# Nanobody mutations against an SRPBCC domain-containing protein

The target is an SRPBCC domain-containing protein from Actinomycetota.

Target sequence: MSRDVEATVDHDRRTATITTTFDHPPEAVWRLWSDPAAVARWWGPPGLPMTVDHHDLRPGGTVEVTVDAPGGTIRGRWDVIAVEPPRALRFTFSSDGLEPTEVDVRIVPEVDGSTQMVVTAGFTSEATFAHALAIGFVEGLSRSVAAAHDAL

Starting nanobody, numbered sequentially along the chain: QVQLVESGGGLVQTGDSLRLSCAASGRTFDIISMGWFRQAPGKERELVAAISWRTGSTYYADFAKGRFTISRDNAKNMLYLRMSSLKPEDTAVYYCAAITSGFFASDTDPLAYWGQGTQVTVSS

Co-folded model of the target and the binder:
Amino acid sequence: MSRDVEATVDHDRRTATITTTFDHPPEAVWRLWSDPAAVARWWGPPGLPMTVDHHDLRPGGTVEVTVDAPGGTIRGRWDVIAVEPPRALRFTFSSDGLEPTEVDVRIVPEVDGSTQMVVTAGFTSEATFAHALAIGFVEGLSRSVAAAHDAL
Amino acid sequence: QVQLVESGGGLVQTGDSLRLSCAASGRTFDIISMGWFRQAPGKERELVAAISWRTGSTYYADFAKGRFTISRDNAKNMLYLRMSSLKPEDTAVYYCAAITSGFFASDTDPLAYWGQGTQVTVSS
Repeated sequence: MSRDVEATVDHDRRTATITTTFDHPPEAVWRLWSDPAAVARWWGPPGLPMTVDHHDLRPGGTVEVTVDAPGGTIRGRWDVIAVEPPRALRFTFSSDGLEPTEVDVRIVPEVDGSTQMVVTAGFTSEATFAHALAIGFVEGLSRSVAAAHDAL
Repeated sequence: QVQLVESGGGLVQTGDSLRLSCAASGRTFDIISMGWFRQAPGKERELVAAISWRTGSTYYADFAKGRFTISRDNAKNMLYLRMSSLKPEDTAVYYCAAITSGFFASDTDPLAYWGQGTQVTVSS
């Protein structure tokens, strides 16, 4: 079982892609997204408590979360665009004061019985993308995705 | 927990240069990004510049582009802001901030550790 997470940045497309492989079937990896208890354990910043306040994982639905941080409460939301269990999920992620990021999730079964998860975050402008890179967005998302291994 | 101490502020004249320093201590291994913010009297705190701690990728607010340079020395846990061509509107308290977690982060106030601030005053 590997907890390795690979991160790549595509400057032309303004994307950050995080890839990891689980020694579990696709349905188990899907529960990382479809089970609110699992989402609460990994999606937020590692080491900060996160609550899932609402979880409606359907096109047009929302997932709403709250993180208790030292400087105050942060609210995050997925505005769900597309859901194809157990393989694909697309949503817009936003939080207080943050311009929305489009997140595409692919869950790909491997011939050896393992499952690859590919998380791609896309940014709407060069300014938003440069800001995200400078504040450690890729490093933060990578740490959260690595923590997903403990949420299975 | 991270402690941050700024230094290098002062009174300068329009057109002068100034370098701010910020020393980080404590759990510095956890830092993923650092930045400089400023707050003028009666205004909200605003981002000046940020730098990814691992990669060195930088971001500058529009007012800072071409005049300010953010840099880091990971070995010494130091963050710097070199400010040139200073103007009276740059007068503010400048704060160092460090982010240790999360990707929720265009609004860094709740997630950041903050220094006490250092005053920069630019006279005509």

All structures and binding effects here are predictions, and experiments might show something different.

## T58→G/A105→V

Q: What happens when the nanobody loses a CDR2 side chain and enlarges one in CDR3?

A: The calculation strongly disfavors this variant. In the parent sequence, T58 grazes target A130 and A134, and A105 grazes target L98 and I135. The variant cannot be placed reliably, and such light contacts do not explain why.

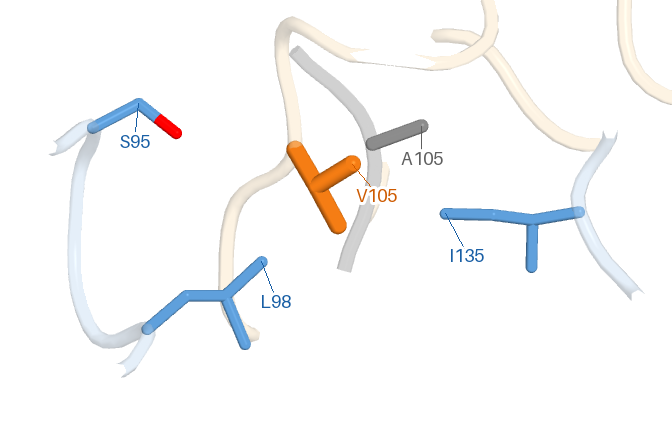
A105→V near target S95, L98 and I135, with the old side chain gray, the new one orange and target residues blue. These views use one predicted model apiece and draw its polar contacts as dashes; the text goes by what most predictions agree on, which may be fewer bonds.

## T58→V/Y59→N

Q: How do valine and asparagine fare side by side in CDR2?

A: A much weaker binder is expected. Y59 rests against target helix residues A130 and H131, while the variant has no dependable pose. Asparagine may be too small and polar to replace the ring, though T58→V could contribute.

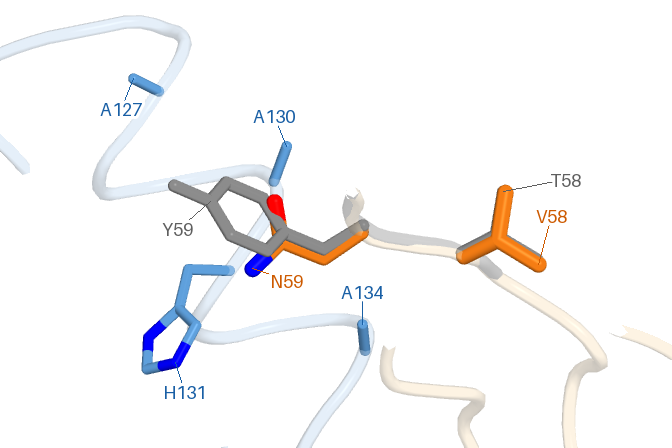
T58→V/Y59→N laid onto the parent pose, near target A130, H131 and A134.

## T58→Q/S101→D

Q: What about glutamine in CDR2 and a negative charge in CDR3?

A: Predicted binding is about unchanged, and the parent sequence stays. Q58 skims target A130 and A134 as threonine does, and D101 preserves serine's contact with target P45.

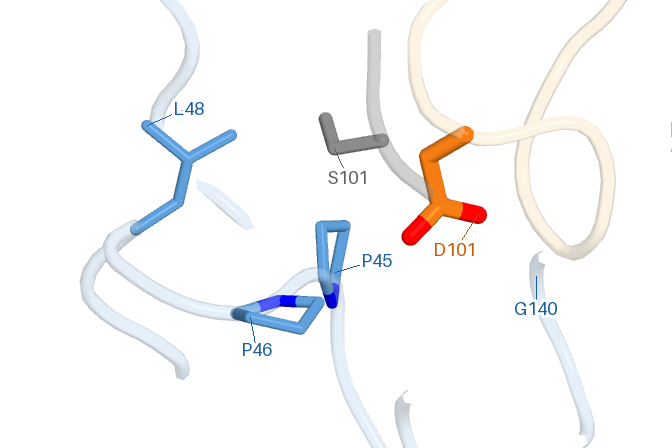
S101→D near target P45, P46 and L48.

## T55→S/P110→R

Q: What comes of trimming a CDR2 threonine and swapping a CDR3 proline for arginine?

A: The variant is expected to be a stronger binder and becomes the parent sequence. R110 keeps proline's backbone hydrogen bond with target G71 and its packing against G71, G72 and I74. It adds a hydrogen bond to the target's T73 backbone and a salt bridge with D96. This long, charged side chain plausibly explains the gain, although it is not tested apart from T55→S, which drops a faint contact with target E139.

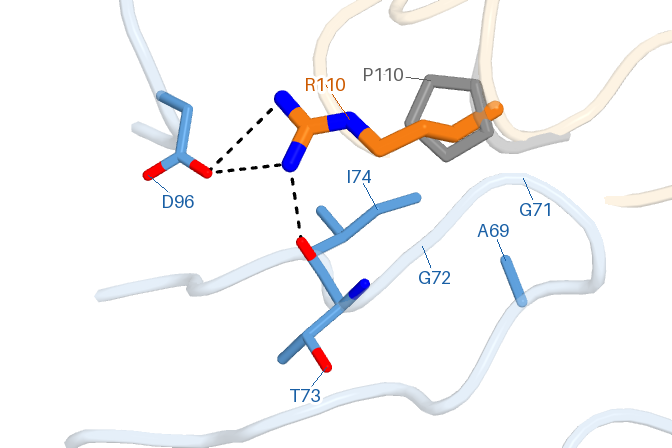
P110→R near target G71, T73, I74 and D96.

## Y59→I/S101→R

Q: How does isoleucine in CDR2 combine with arginine in CDR3?

A: The pair is heavily disfavored by the calculation. No reliable pose emerges. Losing the tyrosine ring against target A130 and H131 may matter, as may fitting a long arginine beside target P45.

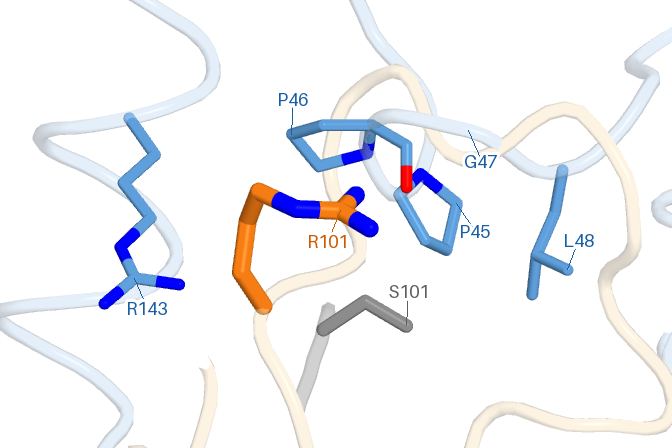
S101→R laid onto the parent pose, near target P45, P46 and R143.

## T58→F/F103→I/T108→V/R110→S

Q: What if CDR2 gains a ring while CDR3 gives up a ring, a threonine and a charge?

A: This is expected to be a weaker binder. F103 sits among target W43, F93, F137, L141 and S144, of which I103 retains only W43 and L141. S110 loses arginine's links to target T73 and D96. Either loss could be responsible, while binder positions 58 and 108 remain peripheral.

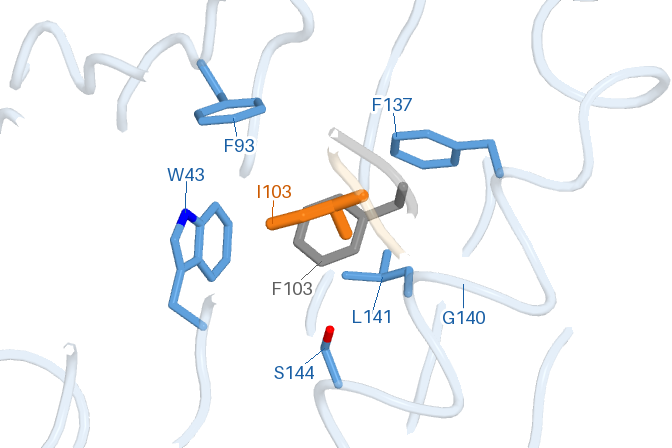
F103→I among target W43, F93, F137 and L141.

## T58→R/G102→W/S106→M/R110→N

Q: What follows from a CDR2 arginine, two bulkier CDR3 residues and a shorter side chain at 110?

A: The calculation disfavors them by a wide margin. W102 gains packing against target F137, G140 and L141 and a hydrogen bond to S144. However, N110 loses the hydrogen bonds to target G71 and T73 and the D96 salt bridge, which may outweigh those gains. R58 and M106 make little contact.

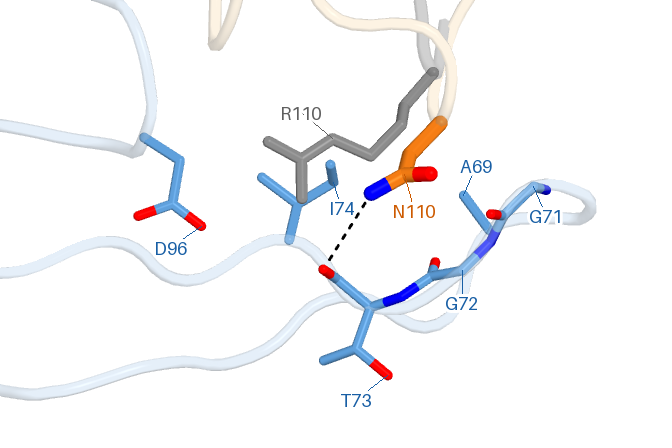
R110→N near target G71, T73 and D96.

## I32→V/S33→A/S101→D/D109→E

Q: How do smaller CDR1 side chains fare alongside two acidic replacements in CDR3?

A: They are favored by the calculation, and all four enter the parent sequence. V32 still meets target G136, E139 and R143. A33 gives up serine's hydrogen bond but stays against target I135, a suitable neighbor for a methyl group. D101 remains on target P45, E109 brushes target G71, and binder F29 gains a backbone hydrogen bond to target R143. No single mutation can be credited.

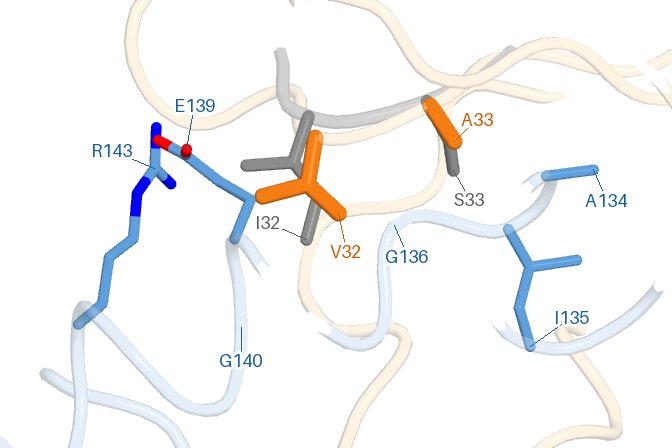
I32→V/S33→A near target I135, G136, E139 and R143.

## G102→D/F104→I

Q: What do aspartate and isoleucine do in the middle of CDR3?

A: They are expected to make a far weaker binder. F104 fills a largely hydrophobic pocket including target W43, P45, M50, V65, V67, I74 and F93. I104 keeps only W43 and F93 of these and shifts toward target F137 and L141. Poorer filling is a likely cause, though D102 also brings a charge near nonpolar residues while hydrogen bonding to the target's F137 backbone.

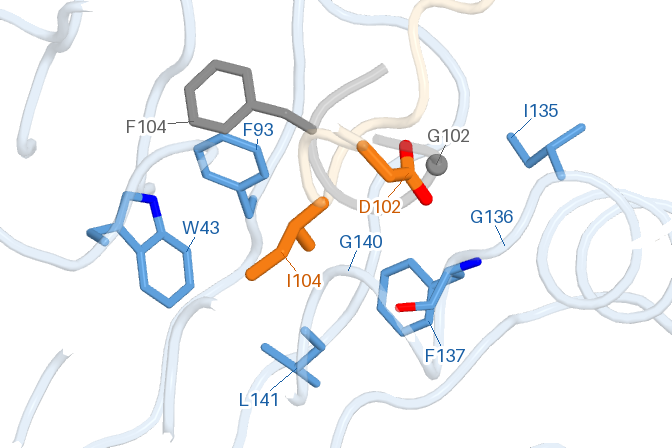
G102→D/F104→I near target W43, F93, F137 and L141.

## I31→Y/A33→V/I99→V/A105→I

Q: What is the effect of resizing hydrophobic residues across CDR1 and CDR3?

A: The variant is strongly disfavored by the calculation. I105 newly reaches target F123, A132, I135 and F137, but V99 draws back from I135, and binder A50 and S52 lose their hold on target A134. Y31 and V33 keep the earlier contacts. Added bulk may be prying CDR2 away from the target helix.

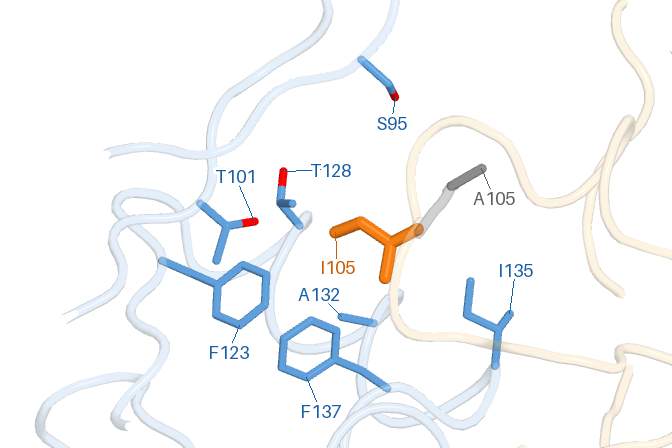
A105→I near target F123, A132, I135 and F137.

## V32→I/R110→P

Q: What if a position each in CDR1 and CDR3 returns to its starting residue?

A: The result is expected to be a much weaker binder. Its placement is uncertain, and proline cannot supply arginine's salt bridge to target D96. Both restored residues contact the target in the starting design, so their effect may depend on the surrounding mutations.

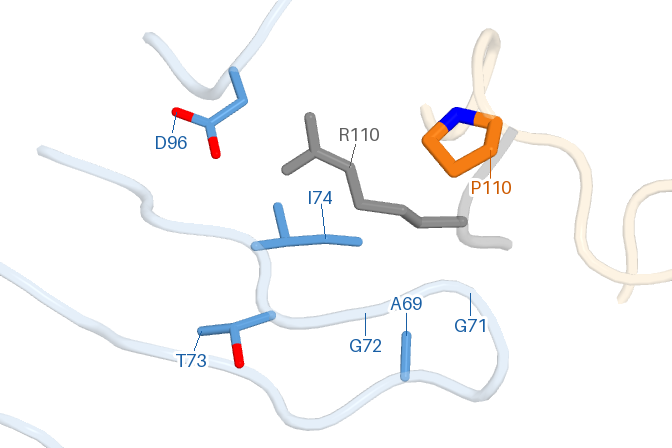
R110→P laid onto the parent pose, near target G71, T73 and D96.

## A33→Y/D107→N

Q: How does a CDR1 tyrosine fare with one less charge in CDR3?

A: The calculation sharply disfavors it. A33 lies directly against target I135, whereas D107 has no lasting contact. The variant yields no trustworthy pose, perhaps because tyrosine lacks room at 33.

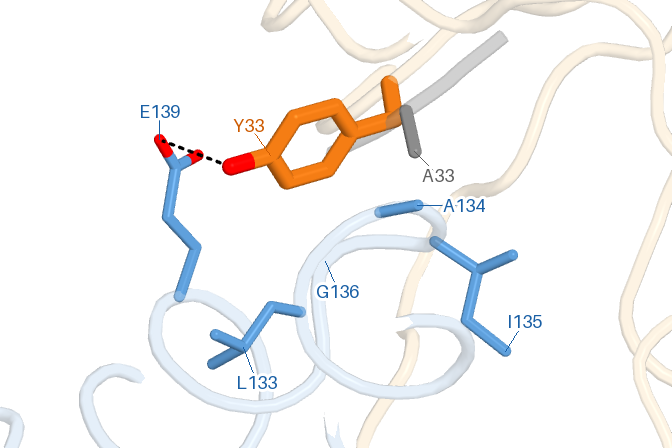
A33→Y near target A134, I135 and G136.

## R54→S/T108→G

Q: What happens when a CDR2 arginine and a CDR3 threonine both shrink?

A: A stronger binder is expected, and it becomes the parent sequence. Despite its complementary charge, R54 only grazes target E139. In the variant, both S54 and binder S52 hydrogen bond to that glutamate, suggesting that short hydroxyl side chains fit better here. G108 hardly meets the target but may let CDR3 settle, since binder S106 gains a backbone hydrogen bond to target S95 and binder L111 reaches target A69.

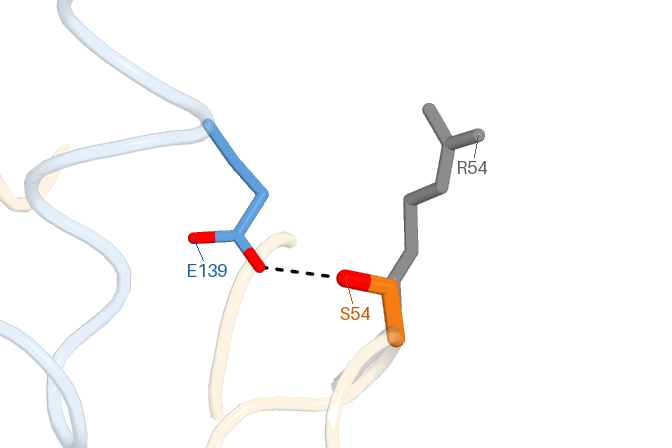
R54→S beside target E139.

## I51→L/S52→T/Y59→W/S106→R

Q: What do three conservative CDR2 swaps and a CDR3 arginine bring?

A: This set is disfavored by the calculation. T52 hydrogen bonds to the backbone of target L133 and A134 but loses E139. R106 trades the bond to target S95 for one to the E99 backbone and contact with F137. W59 adds target A134, and L51 stays marginal. The new contacts apparently fail to repay those lost.

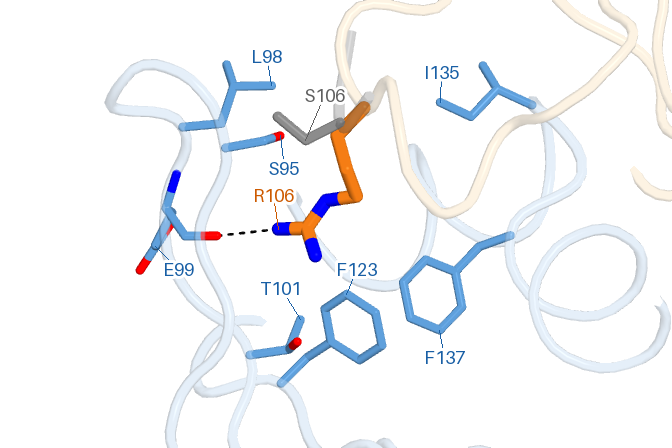
S106→R near target S95, E99 and F137.

## D30→N/G102→T/D107→E/L111→K

Q: What if CDR1 loses an acid while CDR3 takes threonine, glutamate and lysine?

A: The variant is expected to be a far weaker binder. No convincing complex is found. L111 lies against nonpolar target P45, A69 and I74, where lysine's charge probably fits poorly. T102 might also crowd target I135 to F137, but the effects cannot be separated.

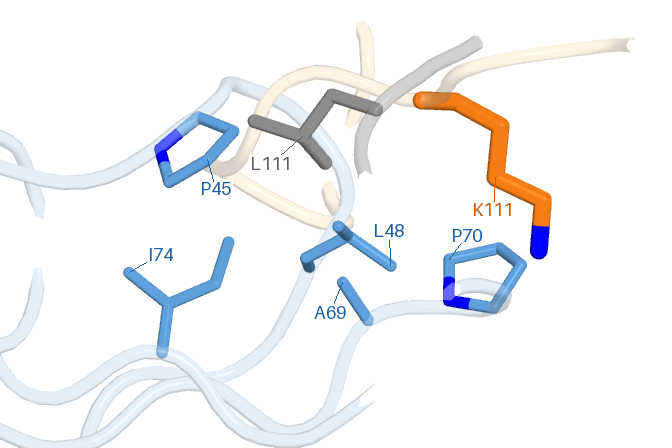
L111→K laid onto the parent pose, near target P45, A69 and I74.

## G102→L/R110→I

Q: How does CDR3 respond to two branched hydrophobic residues?

A: The calculation strongly disfavors the pair. The binding geometry is unresolved, but isoleucine cannot reproduce arginine's polar links to target T73 and D96. Leucine may also disturb a loop shape that glycine permits.

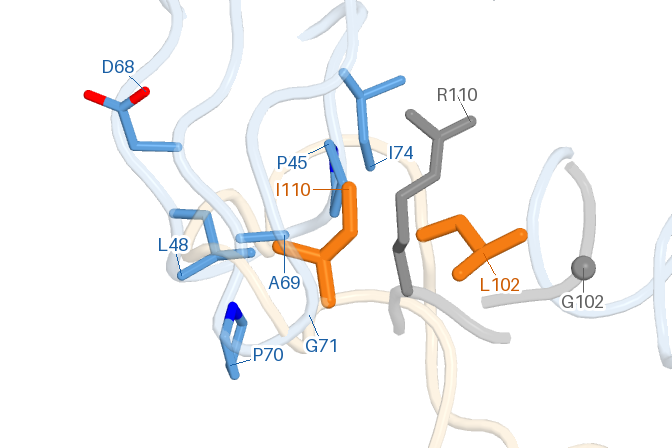
G102→L/R110→I laid onto the parent pose, near target P45, A69, G71 and I74.

## I51→P/S52→G

Q: What does a proline and glycine pair do in CDR2?

A: It is expected to give a weaker binder. S52 hydrogen bonds to target A134 and E139, whereas neither new residue holds a steady contact. Binder S54 also loses target E139, and binder S57 loses target L133, suggesting that the loop changes shape.

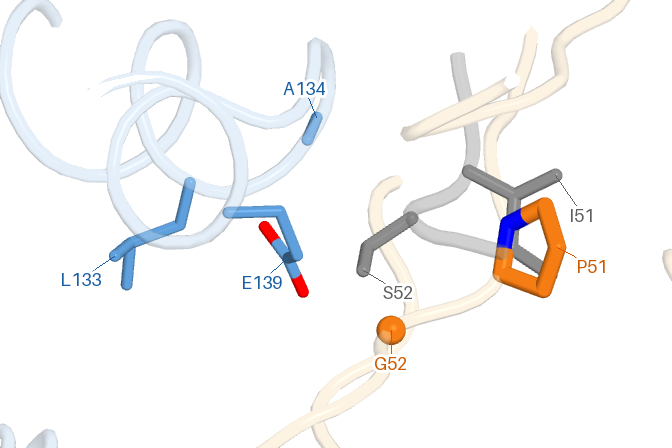
I51→P/S52→G near target L133, A134 and E139.

## S57→W/Y59→P

Q: What about tryptophan and proline farther along CDR2?

A: They are heavily disfavored by the calculation. W57 keeps target L133 and adds H11, while P59 exchanges target H131 for A134. Hydrogen bonds from binder S52 to target E139 and from binder R110 to target G71 disappear. Proline may distort the backbone, or tryptophan may shift the fit.

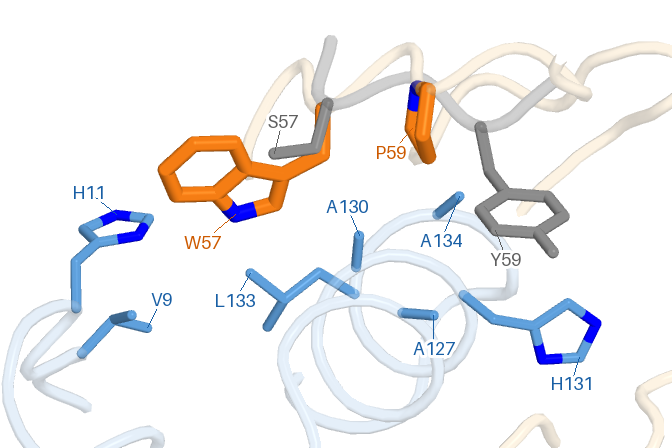
S57→W/Y59→P near target H11, A130, H131 and L133.

## The resulting design

The best design carries I32→V/S33→A/R54→S/T55→S/S101→D/T108→G/D109→E/P110→R. It is expected to be a much stronger binder than the starting nanobody, and its interface is modelled with confidence.

Final sequence: QVQLVESGGGLVQTGDSLRLSCAASGRTFDIVAMGWFRQAPGKERELVAAISWSSGSTYYADFAKGRFTISRDNAKNMLYLRMSSLKPEDTAVYYCAAITDGFFASDGERLAYWGQGTQVTVSS

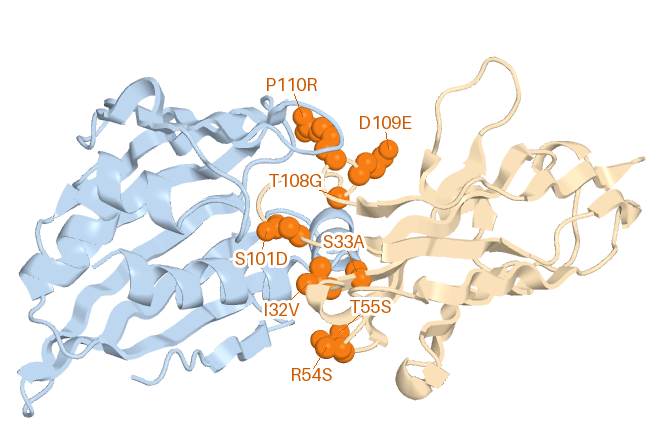
The final complex, with the target pale blue, the binder pale orange and side chains that differ from the start as orange spheres.

## What this target wants from a binder

The predictions favor aromatic side chains at binder positions 103 and 104, filling the hydrophobic pocket around target W43 and F93. They also favor arginine at 110, reaching target T73 and D96, and nonpolar leucine at 111, against target P45, A69 and I74.

Along the target's helices, the favored binder has compact V32 and A33, serines at 52 and 54 to hydrogen bond with target E139, and a tyrosine ring at 59 against target A130 and H131. The CDR1 backbone holds target R143.

The calculation disfavors variants that enlarge binder G102, A33 or A105, replace F103, F104, Y59 or R110, or put proline into CDR2, even when new contacts appear. Each of these mutations comes with others, so the preferences at individual positions remain inferences.